User: The target is a TPM domain-containing protein from Chitinophagales.

Target sequence: MAIPQTFLSSEDRELIVYAIREAEKQSPGEIRVYFERHCKIDPMGRAVQLFDKLKMNATAERSGILIYVAYIDHVFAIIGDEGINAKVPANFWDETKTVMQDFFQKGKFREGLVEGINLSGGQLSKFFTSGKLDKNEISDDIVMGDE

Starting minibinder: MSEEELDDEVVRILREIYERNGGSEEIRRVFSERYGLSFSEVARRAARAFRRRGLRDDEDYERILSLFGIFRV

This is the structural model for those sequences.
């Protein structure tokens, strides 16, 4: 029986969760990380699946953000729900994308995620003055895909 | 119009949206209103068009991926 191999240590996951919690103080909604080995279908089809997952979030403002990494396939995504997309310019993610890409190209996935999350929180605070809601922060802030 | 022609039309319109700095909300609005296509169907048709073309290094492919928030490392 094969044991799922994770690219992120338990310490890495703790640091990422901490970064998420700090960024959510400045963001109107939840930030989730989806981390897996392979992009299970073509990248565009996967984007659709992940975007639909954001719509299944329970936030009233449709303000969730998904960060996705397929580390064997060298693909990542930063996907905002409708409430985010309606308020930010089309190039909003460019700096965050560049920073994350630079780290990921060096194999530094925890560092890239932490920096991308921190930047997202800071940049979103410029477009959302008060978005905090009483939310149950749950253990699935990071989703680890096996396949 | 054939399925192949519609797939190609989807790519053409996505390029136009990209060129005017549009995003996912514009994709939803344009394709829902004009073609009755969901965001998911738009993405699938574009993906099919690129697979048929064999254009993984195509400038349009990378640009259109970015409209869906997807980047290569």
């Amino acid at each position: 029986m094969a044991i799922p191999q994770t690219f992120l240590s338990s310490e890495d996951r703790e640091l990422i969760v901490y970064a998420i919690r700090e960024a959510e103080k400045q963001s109107p909604g939840e930030i989730r990380v989806y981390f897996e080995r392979h992009c299970k279908i073509d990248p565009m089809g996967r984007a659709v699946q992940l975007f639909d997952k954001l719509k299944m979030n329970a936030t009233a403002e449709r303000s969730g953000i998904l960060i996705y990494v397929a580390y064997i396939d060298h693909v990542f995504a930063i996907i905002g729900d409708e409430g985010i997309n309606a308020k930010v310019p089309a190039n909003f993610w460019d700096e965050t994308k560049t920073v994350m890409q630079d780290f990921f190209q060096k194999g530094k996935f925890r560092e890239g995620l932490v920096e991308g999350i921190n930047l997202s929180g800071g940049q979103l605070s410029k477009f959302f003055t008060s978005g905090k809601l009483d939310k149950n922060e749950i253990s699935d802030d990071i989703v680890m895909g096996d396949e | 119009m054939s399925e192949e022609e519609l797939d190609d039309e989807v790519v053409r319109i996505l390029r136009e949206i990209y060129e005017r700095n549009g995003g996912s909300e514009e994709i939803r609005r344009v394709f829902s209103e004009r073609y009755g296509l969901s965001f998911s169907e738009v993405a699938r048709r574009a993906a099919r068009a690129f697979r048929r073309r064999g254009l993984r290094d195509d400038e349009d492919y990378e640009r259109i991926l970015s409209l869906f928030g997807i980047f290569r490392v």

Model: All structures and outcomes here are computed predictions, with no binding measurements behind them.

User: What happens with R51K and L65F in the binder?

Model: This candidate comes out behind in the prediction. Originally, R51 in helix 3 forms a salt bridge with target D42, and L65 in helix 4 rests on target M44. The candidate has no reliable placement, and either change could be responsible.

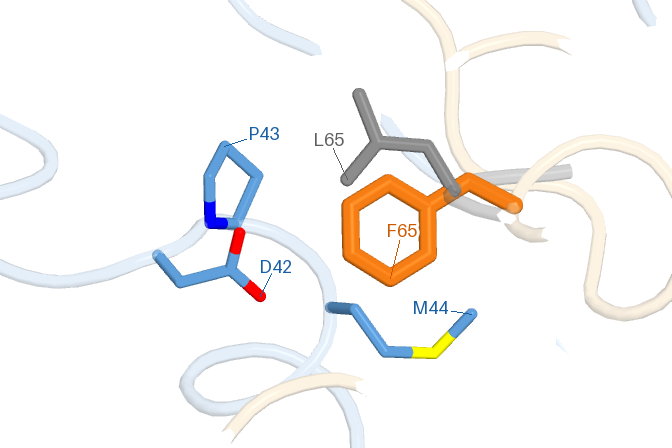
L65F beside target D42, P43 and M44, with the old side chain gray, the new one orange and target residues blue. Dashes in these pictures mark polar contacts in a single prediction; the description keeps to bonds found in a majority of the models.

User: How about S40A with V73A?

Model: The pair is inferior by the score, and its pose is uncertain. Binder S40 in helix 3 only grazes the target, whereas the terminal V73 sits against target H74, F76, F104 and Q105. Alanine may underfill that patch, though its effect isn't isolated.

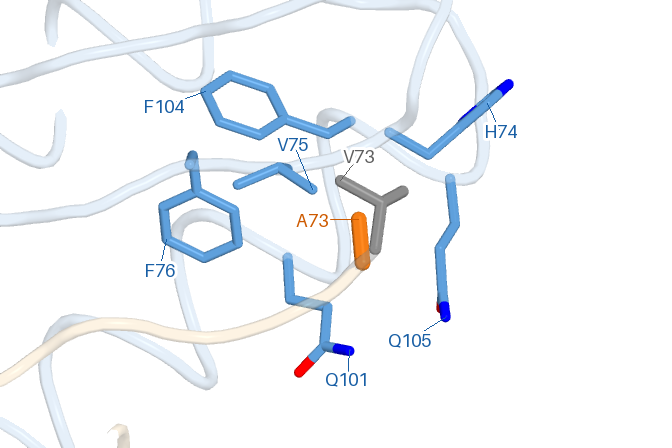
V73A near target H74, F76, F104 and Q105.

User: And F71L?

Model: The modelled interface deteriorates. Binder F71, in the strand, shares a backbone hydrogen bond with target F76 and lies against F76 and K97. Leucine yields no dependable pose, suggesting that a flat ring matters here.

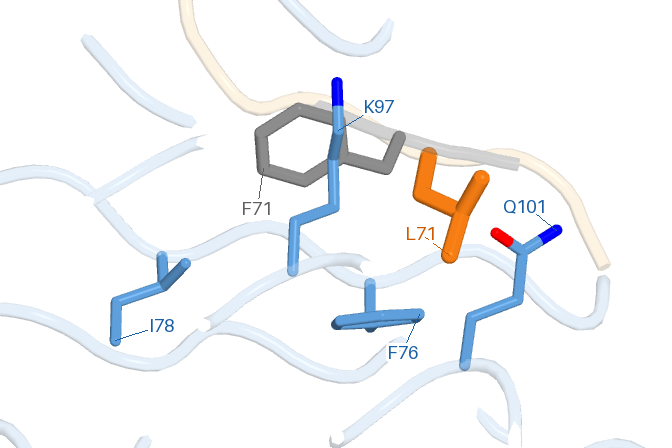
F71L near target F76, I78 and K97.

User: What do F39I and I70Y do?

Model: Together they are predicted to impair binding. Binder F39 in helix 3 meets target F51, and I70 in the strand nestles against target P43, A47 and A77. Tyrosine may be too bulky there, but the unresolved pose leaves the cause open.

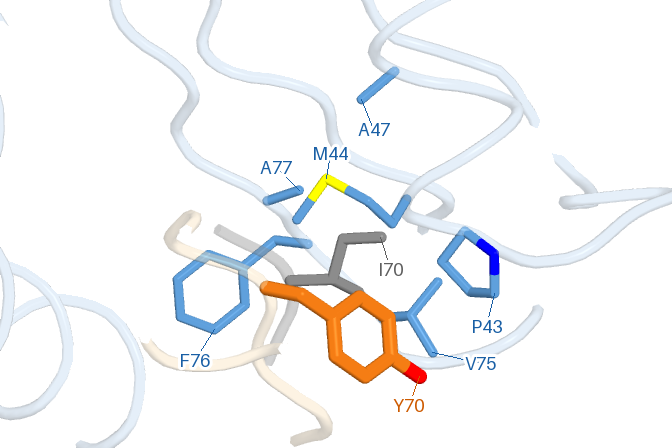
I70Y near target P43, A47 and A77.

User: What about A43I, F71I and V73N?

Model: The candidate falls behind in the prediction, with no settled pose. It enlarges binder A43, which touches target M44 from helix 3, removes the ring at 71 and makes 73 polar. The latter changes plausibly weaken nonpolar contact around target F76.

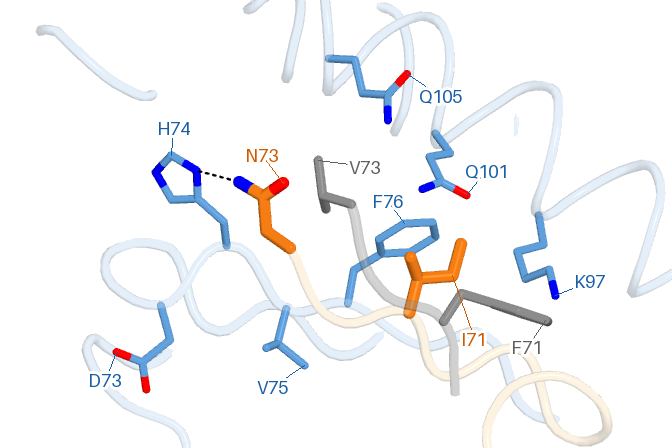
F71I and V73N near target H74, F76 and K97.

User: How does R44Y fare?

Model: It is inferior by the score and cannot be placed reliably. Binder R44 in helix 3 only brushes target V48, so the contacts don't explain the loss.

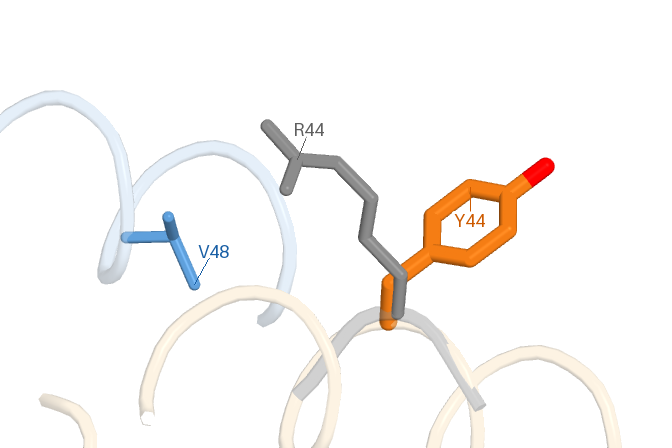
R44Y overlaid on the earlier pose, beside target V48.

User: And R51Y?

Model: The modelled interface deteriorates, leaving the pose in doubt. Uncharged tyrosine cannot replace the binder arginine's salt bridge to target D42. Since the lysine candidate also lost, arginine itself may be preferred.

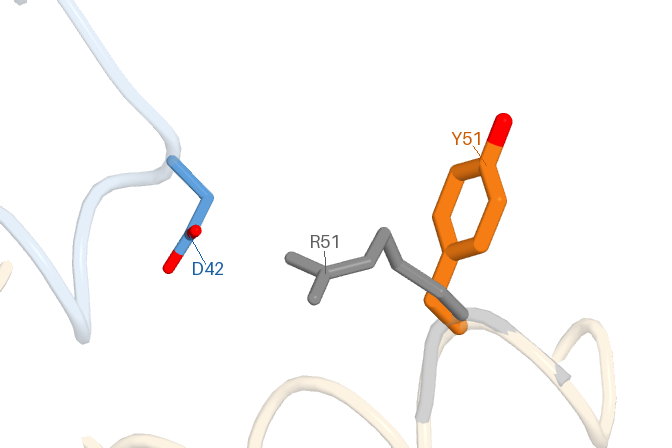
R51Y overlaid on the earlier pose, beside target D42.

User: What does F71Y give?

Model: It comes out ahead in the prediction and becomes the current lead. Tyrosine keeps the backbone bond to target F76 and the contacts with F76 and K97. This fits a preference for aromatic rings, though no new contact explains the gain.

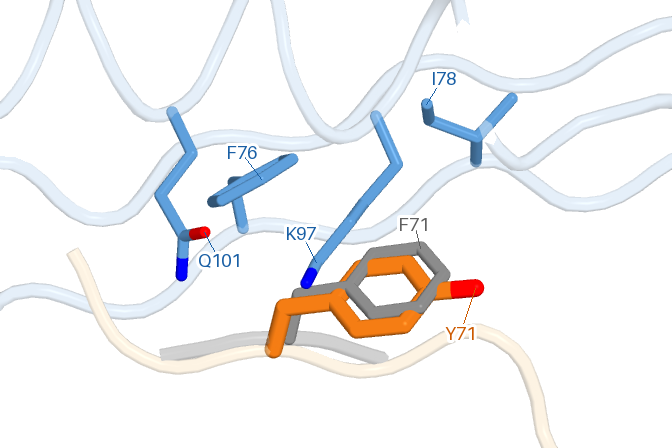
F71Y near target F76, K97 and Q101.

User: How about V73R on that design?

Model: It is predicted to impair binding. Valine's contacts give way to an uncertain pose, perhaps because a long, charged side chain suits the patch around target F76 and F104 poorly.

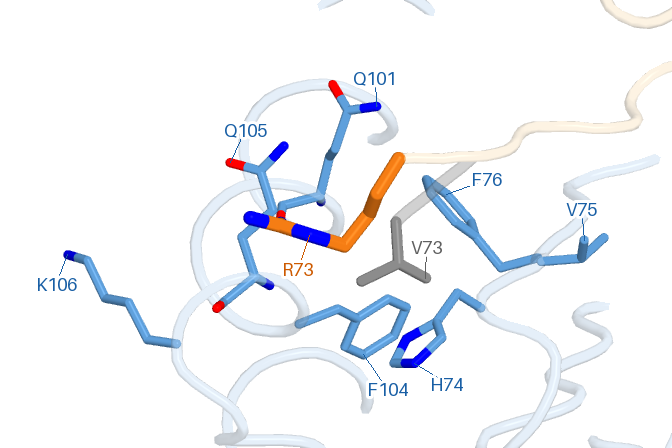
V73R overlaid on the earlier pose, near target H74, F76 and F104.

User: And S40K, R51S and I70E together?

Model: They are far inferior by the score, with no trustworthy pose. In the current lead, S40 hydrogen-bonds to target D52, R51 pairs with target D42, and I70 touches target P43, M44, A47 and A77. Removing the salt bridge and putting charge in a nonpolar site could both hurt.

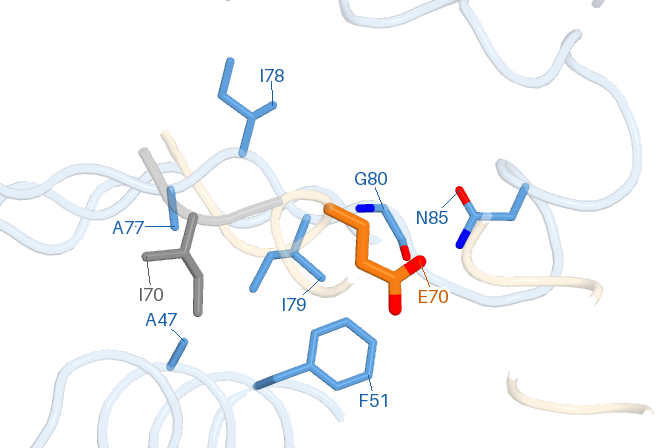
I70E overlaid on the earlier pose, near target A47, A77 and I79.

User: What happens with E25R and A43L?

Model: The modelled interface improves greatly, making this the current lead. In helix 2, binder E25 hardly reached target N85, whereas R25 lies against target P89 and A90. Binder L43 extends alanine's contact with target M44 to A47 and V48, plausibly filling nonpolar space.

Binder R28 also gains contact with target N85 and A86, and binder F50 with target M44. Neither change can be credited alone.

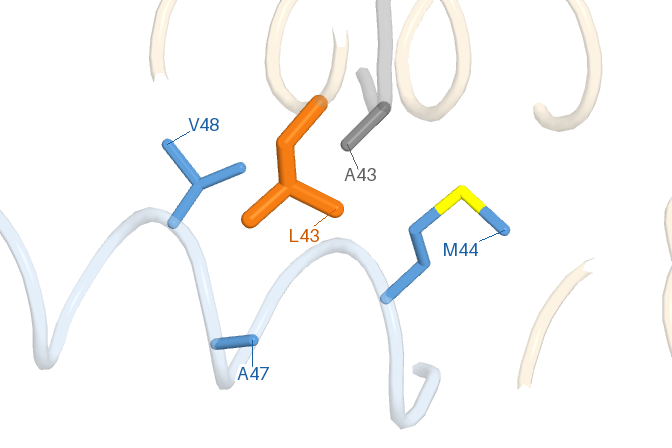
A43L near target M44, A47 and V48.

User: What about S40M, R44A and Y71W?

Model: This candidate is superior by the score and takes over as the current lead. Binder M40 adds target V48 to serine's contact with F51. Binder A44 still touches target V48, but gives up the salt bridge to D52 that arginine had in the preceding design. The larger W71 ring adds target A77 and I78.

Broader nonpolar contact may outweigh the losses, which include binder Y61's hydrogen bonds to target D42 and M44. The individual contributions are unknown.

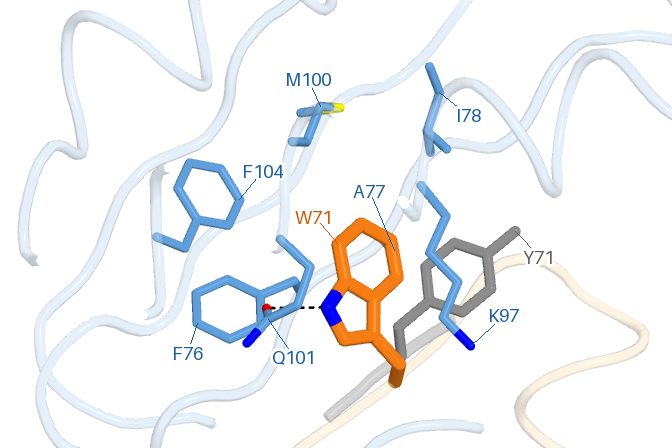
Y71W near target F76, A77, I78 and K97.

User: How do M40W and S66Y compare?

Model: They come out about level in the prediction, so neither is kept. Binder W40 retains methionine's contacts, reaches target I79 and hydrogen-bonds to D81. In helix 4, Y66 hydrogen-bonds to target D94, where serine had no steady partner. Extra contacts do not guarantee a gain.

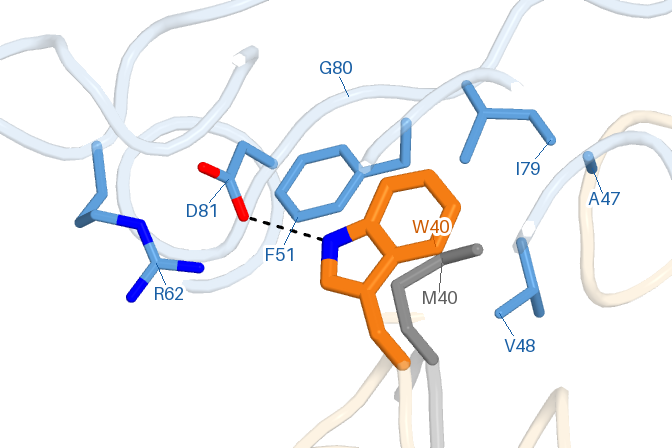
M40W near target V48, F51, I79 and D81.

User: And W71R?

Model: The modelled interface deteriorates sharply, and no clear pose remains. Arginine probably cannot cover target F76, A77 and I78 as tryptophan does, and its charge may be unwelcome near target K97.

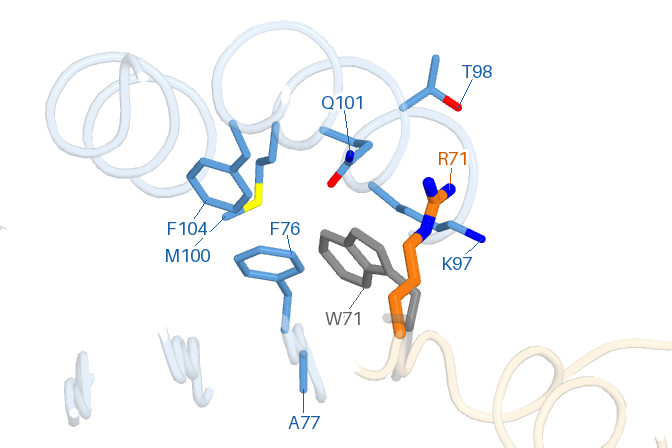
W71R overlaid on the earlier pose, near target F76, A77 and K97.

User: What do A47Q, Y61L and G69Y do?

Model: They are predicted to impair binding severely. Binder Q47 in helix 3 keeps alanine's contact with target M44 and hydrogen-bonds to D42, while binder R51 loses its salt bridge to that residue, possibly through competition. In helix 4, L61 largely gives up tyrosine's contact with target M44.

Just before the strand, binder Y69 keeps glycine's backbone bond to target I78 and reaches W93, but binder I70 and R72 lose contact with target I79 and V75, respectively. No single change can be blamed.

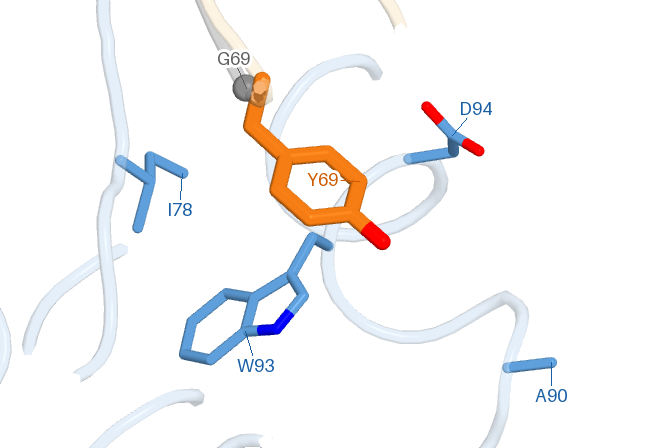
G69Y near target I78 and W93.

User: How about V73I?

Model: It is about equal by the score, and the current lead stays. Isoleucine keeps valine's contacts with target H74 and F76 and trades Q101 for V75, F104, Q105 and F109. Binder R72 gains a backbone hydrogen bond to target Q101, but binder I70 and W71 lose target I79 and A77, which may offset this.

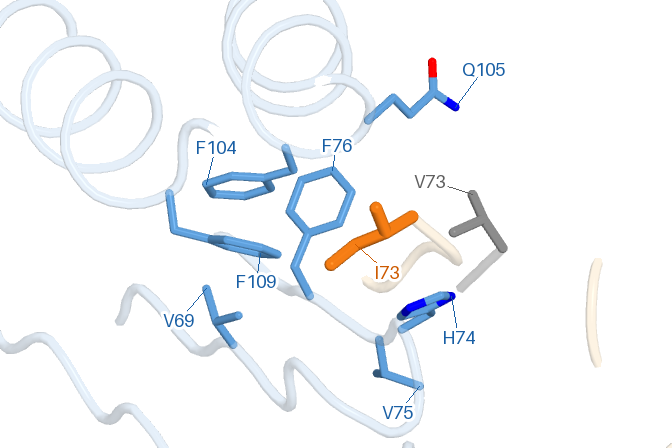
V73I near target H74, F76, F104 and F109.

User: And V73I combined with S32M and R56A?

Model: That candidate comes out ahead in the prediction and becomes the current lead. Binder I73 and R72 make the same gains, this time without the neighboring losses. Binder positions 32, in helix 2, and 56, in a loop, have no steady target contact before or after. Since V73I alone was neutral, they may help indirectly, but the contacts don't show how.

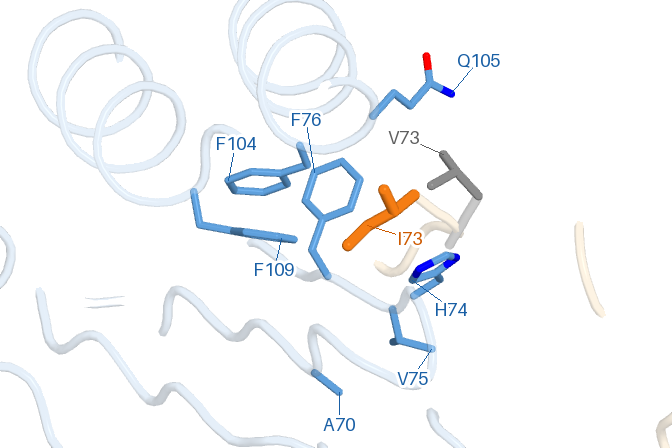
V73I with the old binder overlaid on the new pose, near target V75, F104 and F109.

User: What about A46K, F68Y and I73E?

Model: The candidate is far inferior by the score and has no convincing pose. Binder A46 in helix 3 only skims target M44, as F68 in helix 4 does target I78 and I79. The likeliest cause, though not isolated, is glutamate replacing isoleucine among target F76, F104 and F109.

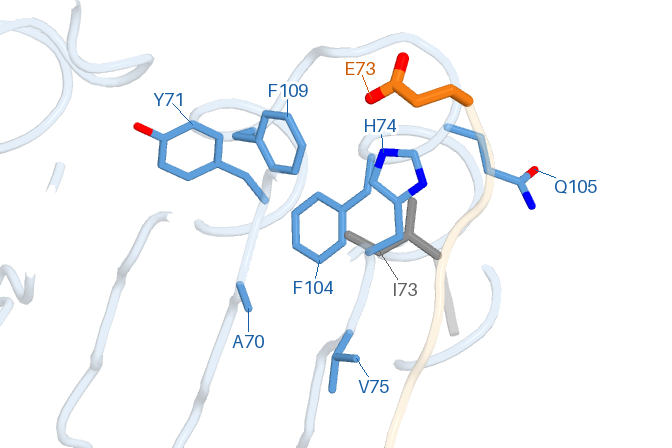
I73E overlaid on the earlier pose, near target V75, F104 and F109.

User: Which design is best overall?

Model: The one carrying E25R, S32M, S40M, A43L, R44A, R56A, F71W and V73I. It is far superior to the start by the score, with a confidently predicted interface.

Its sequence: MSEEELDDEVVRILREIYERNGGSREIRRVFMERYGLSFMEVLARAARAFRRRGLADDEDYERILSLFGIWRI

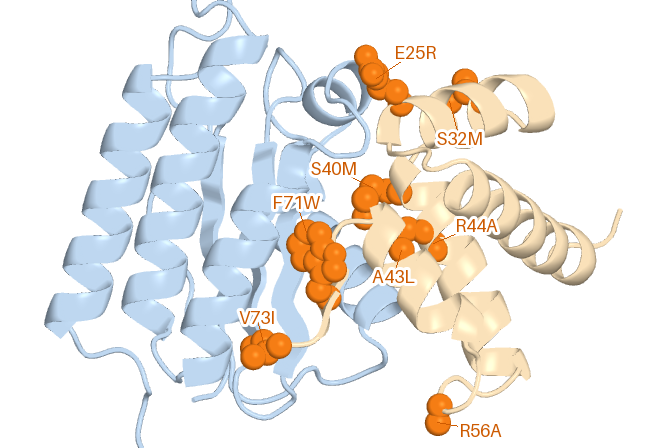
The final complex, with the target pale blue, the binder pale orange and side chains that differ from the start as orange spheres.

User: What does this target want from a binder?

Model: The predictions favor a strand whose backbone at binder positions 69, 71 and 73 pairs with target I78, F76 and H74. Its side chains are best as isoleucine at 70, an aromatic such as tyrosine or tryptophan at 71, and valine or isoleucine at 73.

They also favor nonpolar cover for target M44, V48 and F51, supplied by binder M40, L43, A44, A47, F50, Y61, I64 and L65. Binder R51 and R28 form salt bridges with target D42 and E82, while binder R25 lies along target N85 to V88.

The changes to avoid are losing the ring at binder 71, replacing R51 and putting tyrosine at 44 or arginine at 73. Other polar or small residues at 73, and bulk or charge at 70, also look unfavorable, though they appear only alongside other changes.